Designing a minibinder against an SCO family protein

A surface that mixes positive charges, exposed backbone and small nonpolar patches poses a problem of placement: a binder must cover the nonpolar atoms while finding partners for the polar groups it takes away from water. The site considered here, on an SCO family protein from Propionibacteriales, is such a surface.

Target sequence: MTEADTDGFNGTLVDPPLRPAHVTLKDTQGNPVRLDHLPANKATALFFGFTNCDDICPTTMADLASARRALAPALAERVAVYFVTVDPRRDTPSVLRTWLNQFDSDMVGLGGPTKLVHRAERSLYAVESSPAAAGDSASRHHDTSSHHDGQSRASASGGSDYEFNHSGSVYVFGPDGETLLYTGGTTVNQYAADFTRLLHDS

Starting minibinder, 81 residues: GPEKYHETGVDFQAFVEKGFSILANSKGKTEAETLAEVKAAYEAKLAEYSQYKDNKRYLADADEAYQFVVQGVREEYAKRQ

Modelled complex:
Amino acid sequence: MTEADTDGFNGTLVDPPLRPAHVTLKDTQGNPVRLDHLPANKATALFFGFTNCDDICPTTMADLASARRALAPALAERVAVYFVTVDPRRDTPSVLRTWLNQFDSDMVGLGGPTKLVHRAERSLYAVESSPAAAGDSASRHHDTSSHHDGQSRASASGGSDYEFNHSGSVYVFGPDGETLLYTGGTTVNQYAADFTRLLHDS
Amino acid sequence: GPEKYHETGVDFQAFVEKGFSILANSKGKTEAETLAEVKAAYEAKLAEYSQYKDNKRYLADADEAYQFVVQGVREEYAKRQ
């Protein structure tokens, strides 16, 4: 179909492009990772979630893993998938590593102090919402609560300023500084096509 | 008073970054020496915000960042064993 060959990306091209916030997290091997220093020669998919999430987190990881496997091997090597846990108390490095291995042993699991993870997440979620459409998370008081079956409010108070935000969005950062946003409904083939386009145009 | 619990806006990214730099430059140091340097960097960071010394939310955030770096140091030295 000529439409697919002439269209830009299947994901939303964010203009101006984004950078993740300047935060230092830790991978499951204990190595520090600067989230604003993504690999220069790769397309990097970034997703915020947690391992006790219902369907959206594992479905998203499975789709990204399948998209990476659908690429030619030389291109697949240039795709990184970063999963940042928003629940580092339960998602210890070993829990996170074991969970990610179900999808792809090359996926990078990240965790860090609650306030730094929150900063990274909030800086990106603000871009997902148009200023006219959603404002901040408070606008979800009507519809988002009726569809969140897996989200439970812990009655414990501890650092509970932080709530799970499960928009399910994927951010992809290309080697030429592109930012693609995916807010749902993206197929494996659509991810793979966009990865290919990002990496061939670099 | 109520100032003991308010959100400050201080994150600890600069300390976390410094702590992992200390670890990256720890060739030839014992774990205890490296942890002492991390502790000194932490104390210097706290001194920059001494107006929050009685703010329990700030102190909890600071401790979480400190323990994050300390655990990183301990994990790295365990690998070196």

The binder meets the target with an N-terminal loop and helices 1 and 3. The loop lies by target Lys115 and Arg119, helix 1 faces target His22 to Thr24, and helix 3 runs past target Pro113 and Lys26. All structures here are computed models, and the changes in binding are estimates that no experiment has checked. Each mutant is made from the baseline, the best design up to that point.

1. The first mutant is D11E+Q13A+R57T+K79T. Binder Asp11 forms a salt bridge with target Arg119, Gln13 hydrogen-bonds to the side chain and backbone of target Thr24, and Lys79 bonds to the target backbone at Gln29; Arg57 has no steady partner. The mutant is disfavored by the calculation. Ala13 only grazes the target, and the other new residues make no lasting contact, so the loss of polar partners is the likely cost.

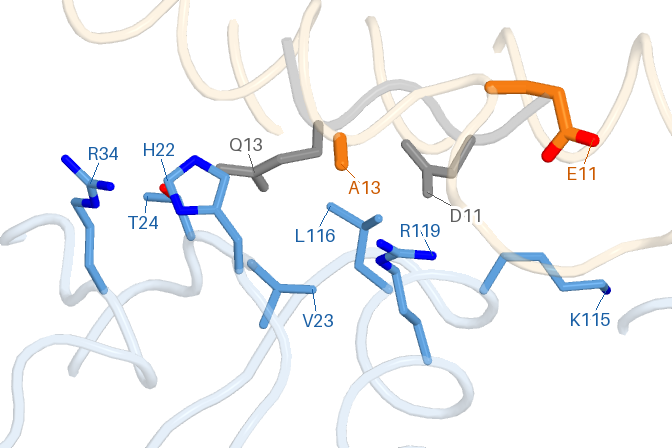
Q13A and D11E near target Thr24 and Arg119, with old side chains gray, new ones orange and target residues blue. Each close-up shows one of several predicted models, with close polar atoms joined by dashes; the text follows the consensus of the predictions, so the two can differ.

2. Q13L+E17Y replaces Gln13 along with Glu17, which hydrogen-bonds to target His22 and pairs with target Arg34. This mutant comes out far behind in the prediction. No reliable bound arrangement emerges, perhaps because leucine lacks the amide's hydrogen bonds and tyrosine lacks the charge.

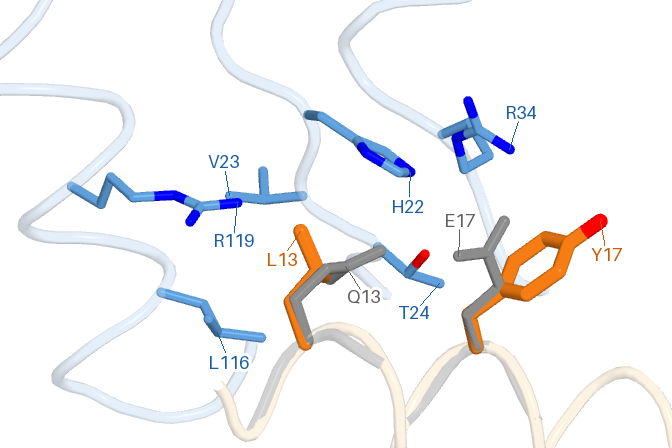
Q13L and E17Y beside target His22, Thr24 and Arg34.

3. Q13N+V16Y+E64T+F68A alters both contact helices. Binder Gln13 and Val16 touch target Thr24, Glu64 hydrogen-bonds to target Thr114, and Phe68 covers target Leu25, Lys26, Gly112 and Pro113. The combination is predicted to be strongly deleterious, and the binder's placement becomes uncertain. Removing the phenyl ring plausibly leaves a gap, but the other swaps may share the blame.

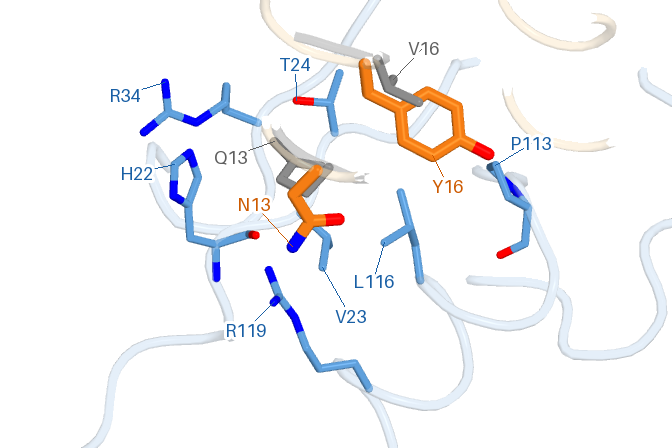
Q13N and V16Y with target Thr24, Pro113 and Leu116.

4. In G9D+F12Y, both original residues make only glancing contact, Gly9 with target Lys115 and Phe12 with target Leu116. The calculation favors this mutant, which becomes the baseline. Tyr12 now rests against target Lys115, and binder Glu7 gains packing there and a hydrogen bond to target His118. These gains may outweigh the lost backbone bond from binder Val10 to target Lys115. Asp9 has no steady contact, although its negative charge could suit this basic region.

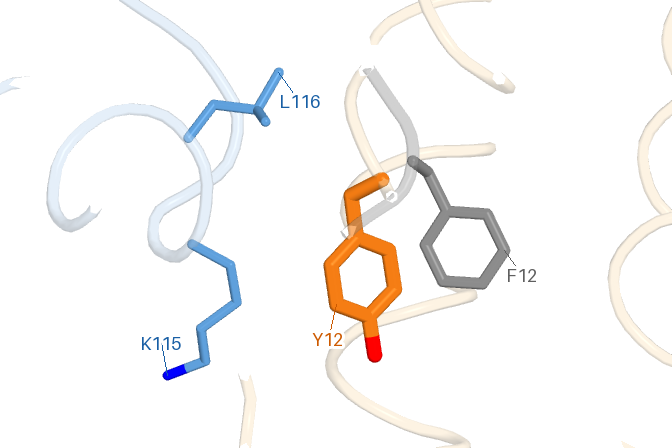
F12Y beside target Lys115 and Leu116.

5. Next comes E17A+E64D+G72F+K79L. Binder Glu17, Glu64 and Lys79 hydrogen-bond to target His22, Thr114 and Gln29, respectively, while Gly72 brushes target Lys26. The mutant is heavily disfavored, with no dependable model of the complex. Polar contacts may be lost in several places at once, and phenylalanine may crowd the space that glycine leaves open.

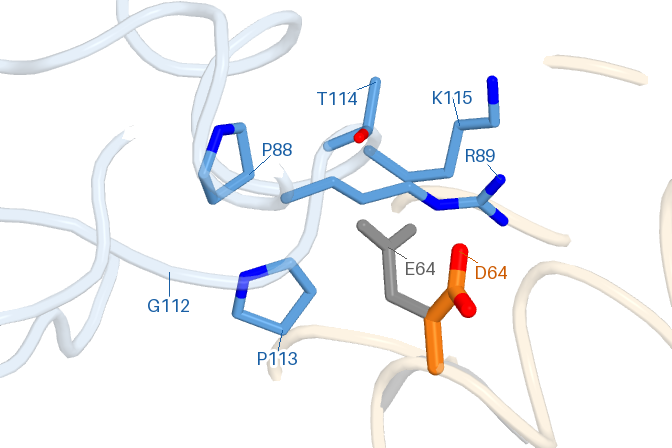
E64D near target Arg89, Pro113 and Thr114.

6. Q13N+A65V shortens the amide that bonds to target Thr24 and enlarges Ala65, which just reaches target Pro113. The pair comes out behind in the prediction. Asn13 bonds to the target backbone at His22 and Thr24, and Val65 sits against target Pro113. However, binder Glu7 loses target His118, and Asp11 loses its salt bridge to target Arg119. The local gains may come with a shift that disturbs the loop.

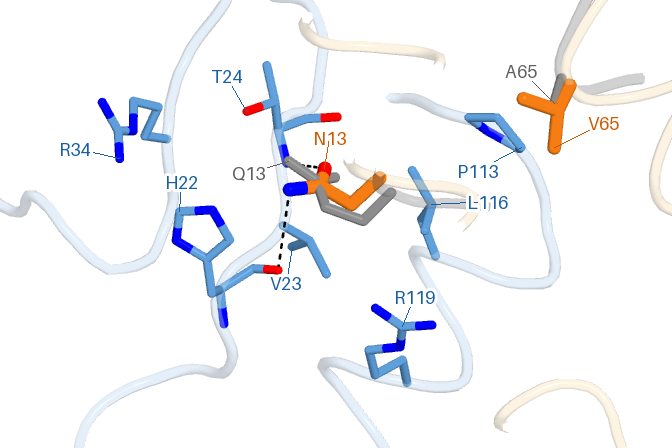
Q13N and A65V with target His22, Thr24 and Pro113.

7. Q13N+V16K+F20Y+E64D changes the hydrogen-bonding Gln13 and Glu64 together with Val16, which touches target Thr24 and Leu116, and Phe20, which lies on target Thr24, Lys26 and Pro32. The calculation strongly disfavors the result and cannot place the binder reliably. Burying a lysine's charge next to target Leu116 is one possible penalty.

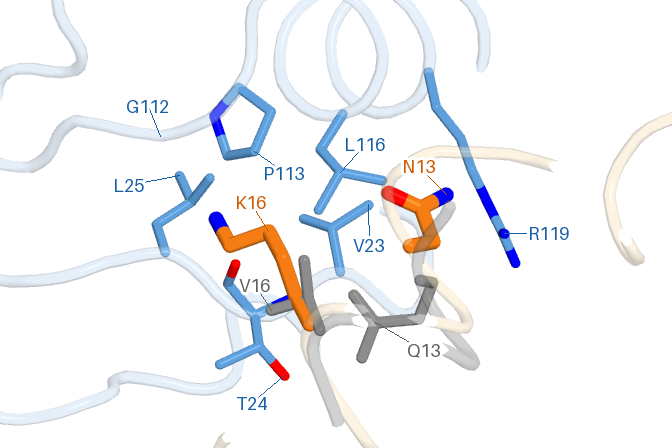
Q13N and V16K near target Thr24, Pro113 and Leu116.

8. E7N+Q13Y+E17N+F68W spans the interface. Binder Glu7 forms salt bridges with target Lys115 and Arg122, Gln13 and Glu17 meet target His22, and Phe68 covers target Gly112 and Pro113. The predicted effect is severely deleterious, and the new contacts are uncertain. Removing acids probably reduces attraction to the basic surface, while the larger rings may fit poorly.

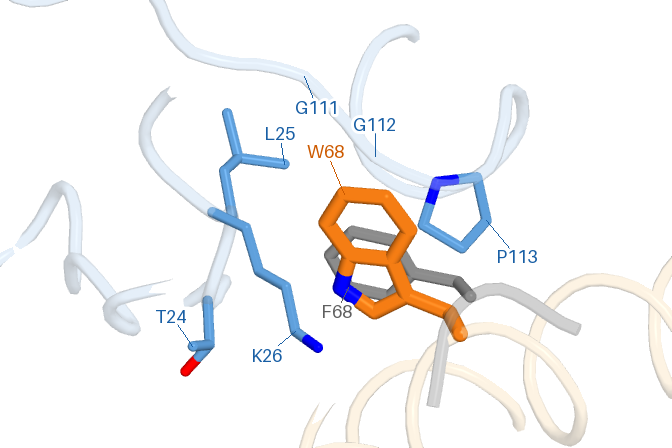
F68W among target Leu25, Lys26, Gly112 and Pro113.

9. Q13V+A65I puts branched nonpolar side chains in place of Gln13, the partner of target Thr24, and Ala65, at the edge of target Pro113. It falls far behind the baseline in the prediction. Val13 touches target His22 and Arg119, and Ile65 lies against target Pro113 and Leu116. This packing apparently cannot repay the missing hydrogen bonds to Thr24 and the lost salt bridge between binder Asp11 and target Arg119.

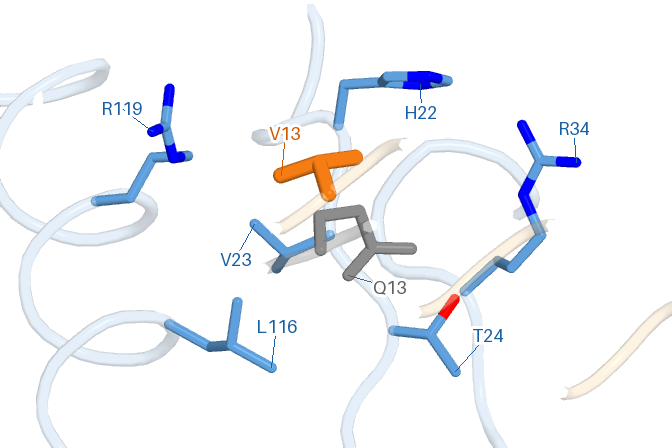
Q13V with target His22, Thr24 and Arg119.

10. In Q13Y+E64H+Q71D+G72W, the outgoing Gln13 and Glu64 bond to target Thr24 and Thr114, respectively, while Gln71 and Gly72 skim target Lys26. The mutant is strongly disfavored by the calculation. No trustworthy complex results, possibly because rigid rings cannot reproduce the close polar fit.

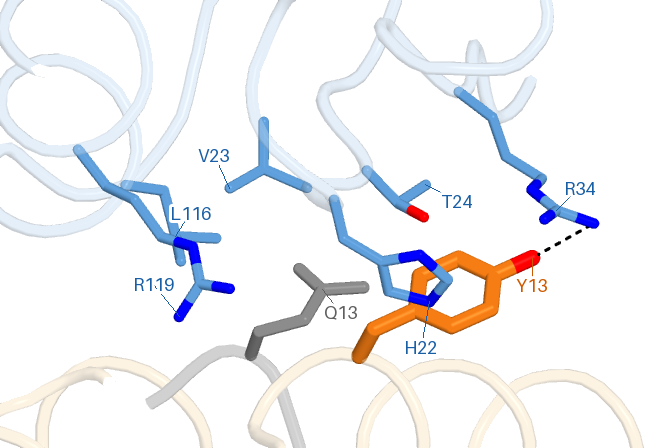
Q13Y beside target His22, Val23 and Thr24.

11. E64L+E75Y replaces Glu64, which bonds to the side chain and backbone of target Thr114, and Glu75, which pairs with target Lys26. These swaps are predicted to be highly deleterious, leaving the binding geometry unresolved. A carboxylate can accept hydrogen bonds from a hydroxyl and a backbone NH, whereas leucine can accept neither. That difference, along with the removal of the charge at binder position 75, may explain the result.

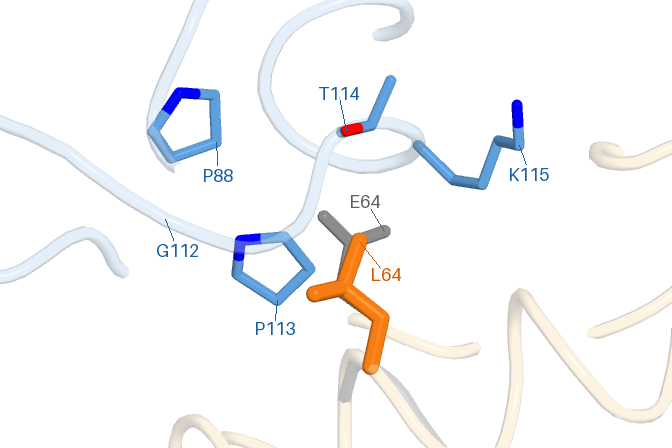
E64L near target Pro113, Thr114 and Lys115.

12. E17W+E64D exchanges the glutamate serving target His22 and Arg34 and the one serving target Thr114. The prediction puts this mutant far behind, without a settled binding position. Aspartate keeps the charge but is one methylene shorter, so reach may matter at binder position 64. The bulky tryptophan could equally be responsible.

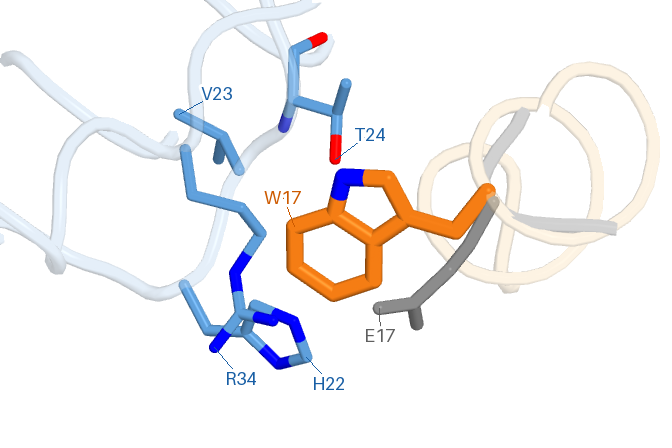
E17W beside target His22, Thr24 and Arg34.

13. E7F+Q71E removes an acid from the loop and adds one to helix 3. Binder Glu7 engages target Lys115, His118 and Arg122, whereas Gln71 scarcely meets target Lys26. The mutant is disfavored by the calculation. Glu71 gains a salt bridge to target Lys26, and Phe7 lies on target Lys115 and Leu116, but Glu7's polar contacts disappear and binder Tyr12 leaves Lys115. The acid seems more valuable in the loop.

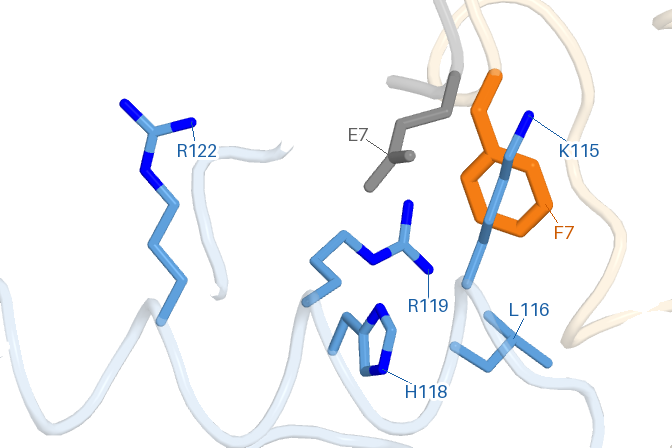
E7F with target Lys115, His118 and Arg122.

14. Y5N+E7D+Q13D+F15L shortens Glu7, the partner of target Lys115 and Arg122, and replaces Gln13, opposite target Thr24, with an acid. Binder Tyr5 and Phe15 have no steady target contact. The set is predicted to be strongly deleterious and yields no credible bound structure. Aspartate's side chain cannot donate a hydrogen bond as an amide can, and removing the aromatic residues might also unsettle the binder's fold.

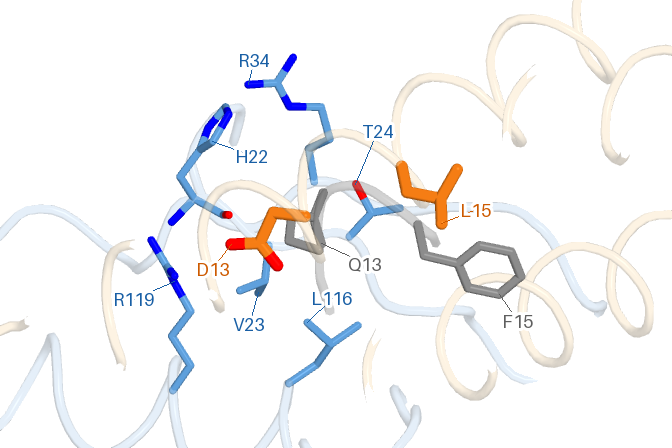
Q13D and F15L, shown with target His22, Thr24 and Leu116.

15. Q13N+A14S+G72S+Y77F changes Gln13 at target Thr24, Gly72 near target Lys26, and two residues without steady target contacts. It comes out ahead in the prediction and becomes the baseline. Asn13 bonds to the target backbone at His22 and Thr24, and Ser72 hydrogen-bonds to target Lys26. Binder Glu17 trades its salt bridge with target Arg34 for a bond to Thr24, while Ser14 and Phe77 stay out of contact. The new hydrogen bonds probably help, but no swap is isolated, and Q13N also appears in disfavored mutants.

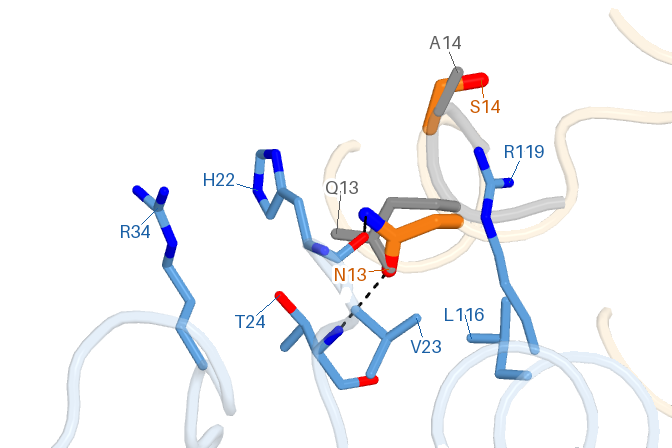
Q13N and A14S near target His22, Val23 and Thr24.

16. V16A+D61E trims Val16, which now rests on target Pro113 and Leu116, and lengthens Asp61, which forms a salt bridge with target Lys115. The calculation strongly disfavors the pair and finds no convincing placement. Alanine may leave a cavity, or glutamate may misplace the charge, even though both swaps look conservative.

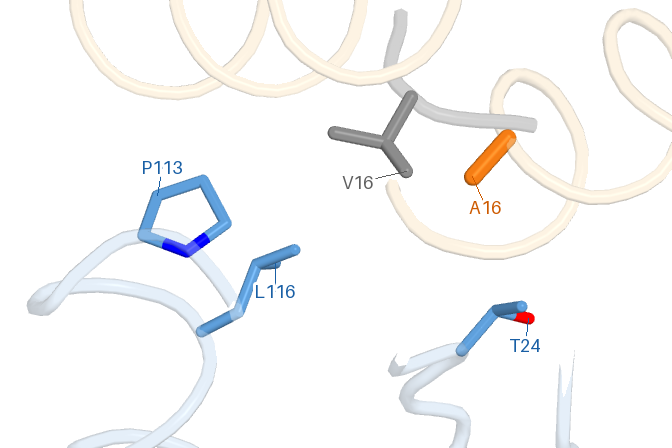
V16A with target Thr24, Pro113 and Leu116.

The best design overall is mutant 15, which carries G9D+F12Y+Q13N+A14S+G72S+Y77F relative to the start. It is favored over the starting design, and its interface is modeled with confidence.

Final sequence: GPEKYHETDVDYNSFVEKGFSILANSKGKTEAETLAEVKAAYEAKLAEYSQYKDNKRYLADADEAYQFVVQSVREEFAKRQ

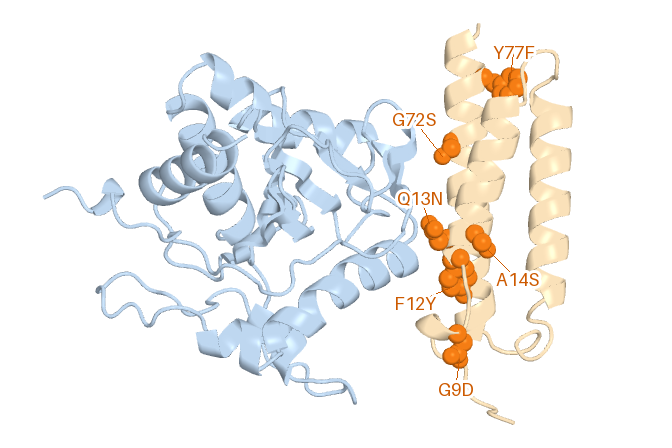
The final complex, with the target pale blue, the binder pale orange and side chains that differ from the start as orange spheres.

The predictions favor a binder with a compact nonpolar center surrounded by well-placed polar groups. At the center, binder Val16, Ala65 and Phe68 gather around target Pro113, flanked by Phe20 on target Pro32 and Tyr12 on target Lys115 and Leu116. An amide at binder position 13 suits the target backbone around Thr24, while glutamates at 17 and 64 reach target His22 and Thr114. Acids at binder positions 7, 61 and 75 complement target Lys115, Arg122 and Lys26. At the far end of helix 3, the small Ser72 bonds to target Lys26, and Lys79 to the target backbone at Gln29.

The predictions argue against nonpolar, aromatic or acidic replacements at binder position 13, against replacing Glu7, Val16 or Glu17, against shortening or neutralizing Glu64, and against branched side chains at 65 or large rings at 72. Because every mutant combines several swaps, these preferences are inferences from recurring patterns, and they are best supported at positions 13, 17 and 64.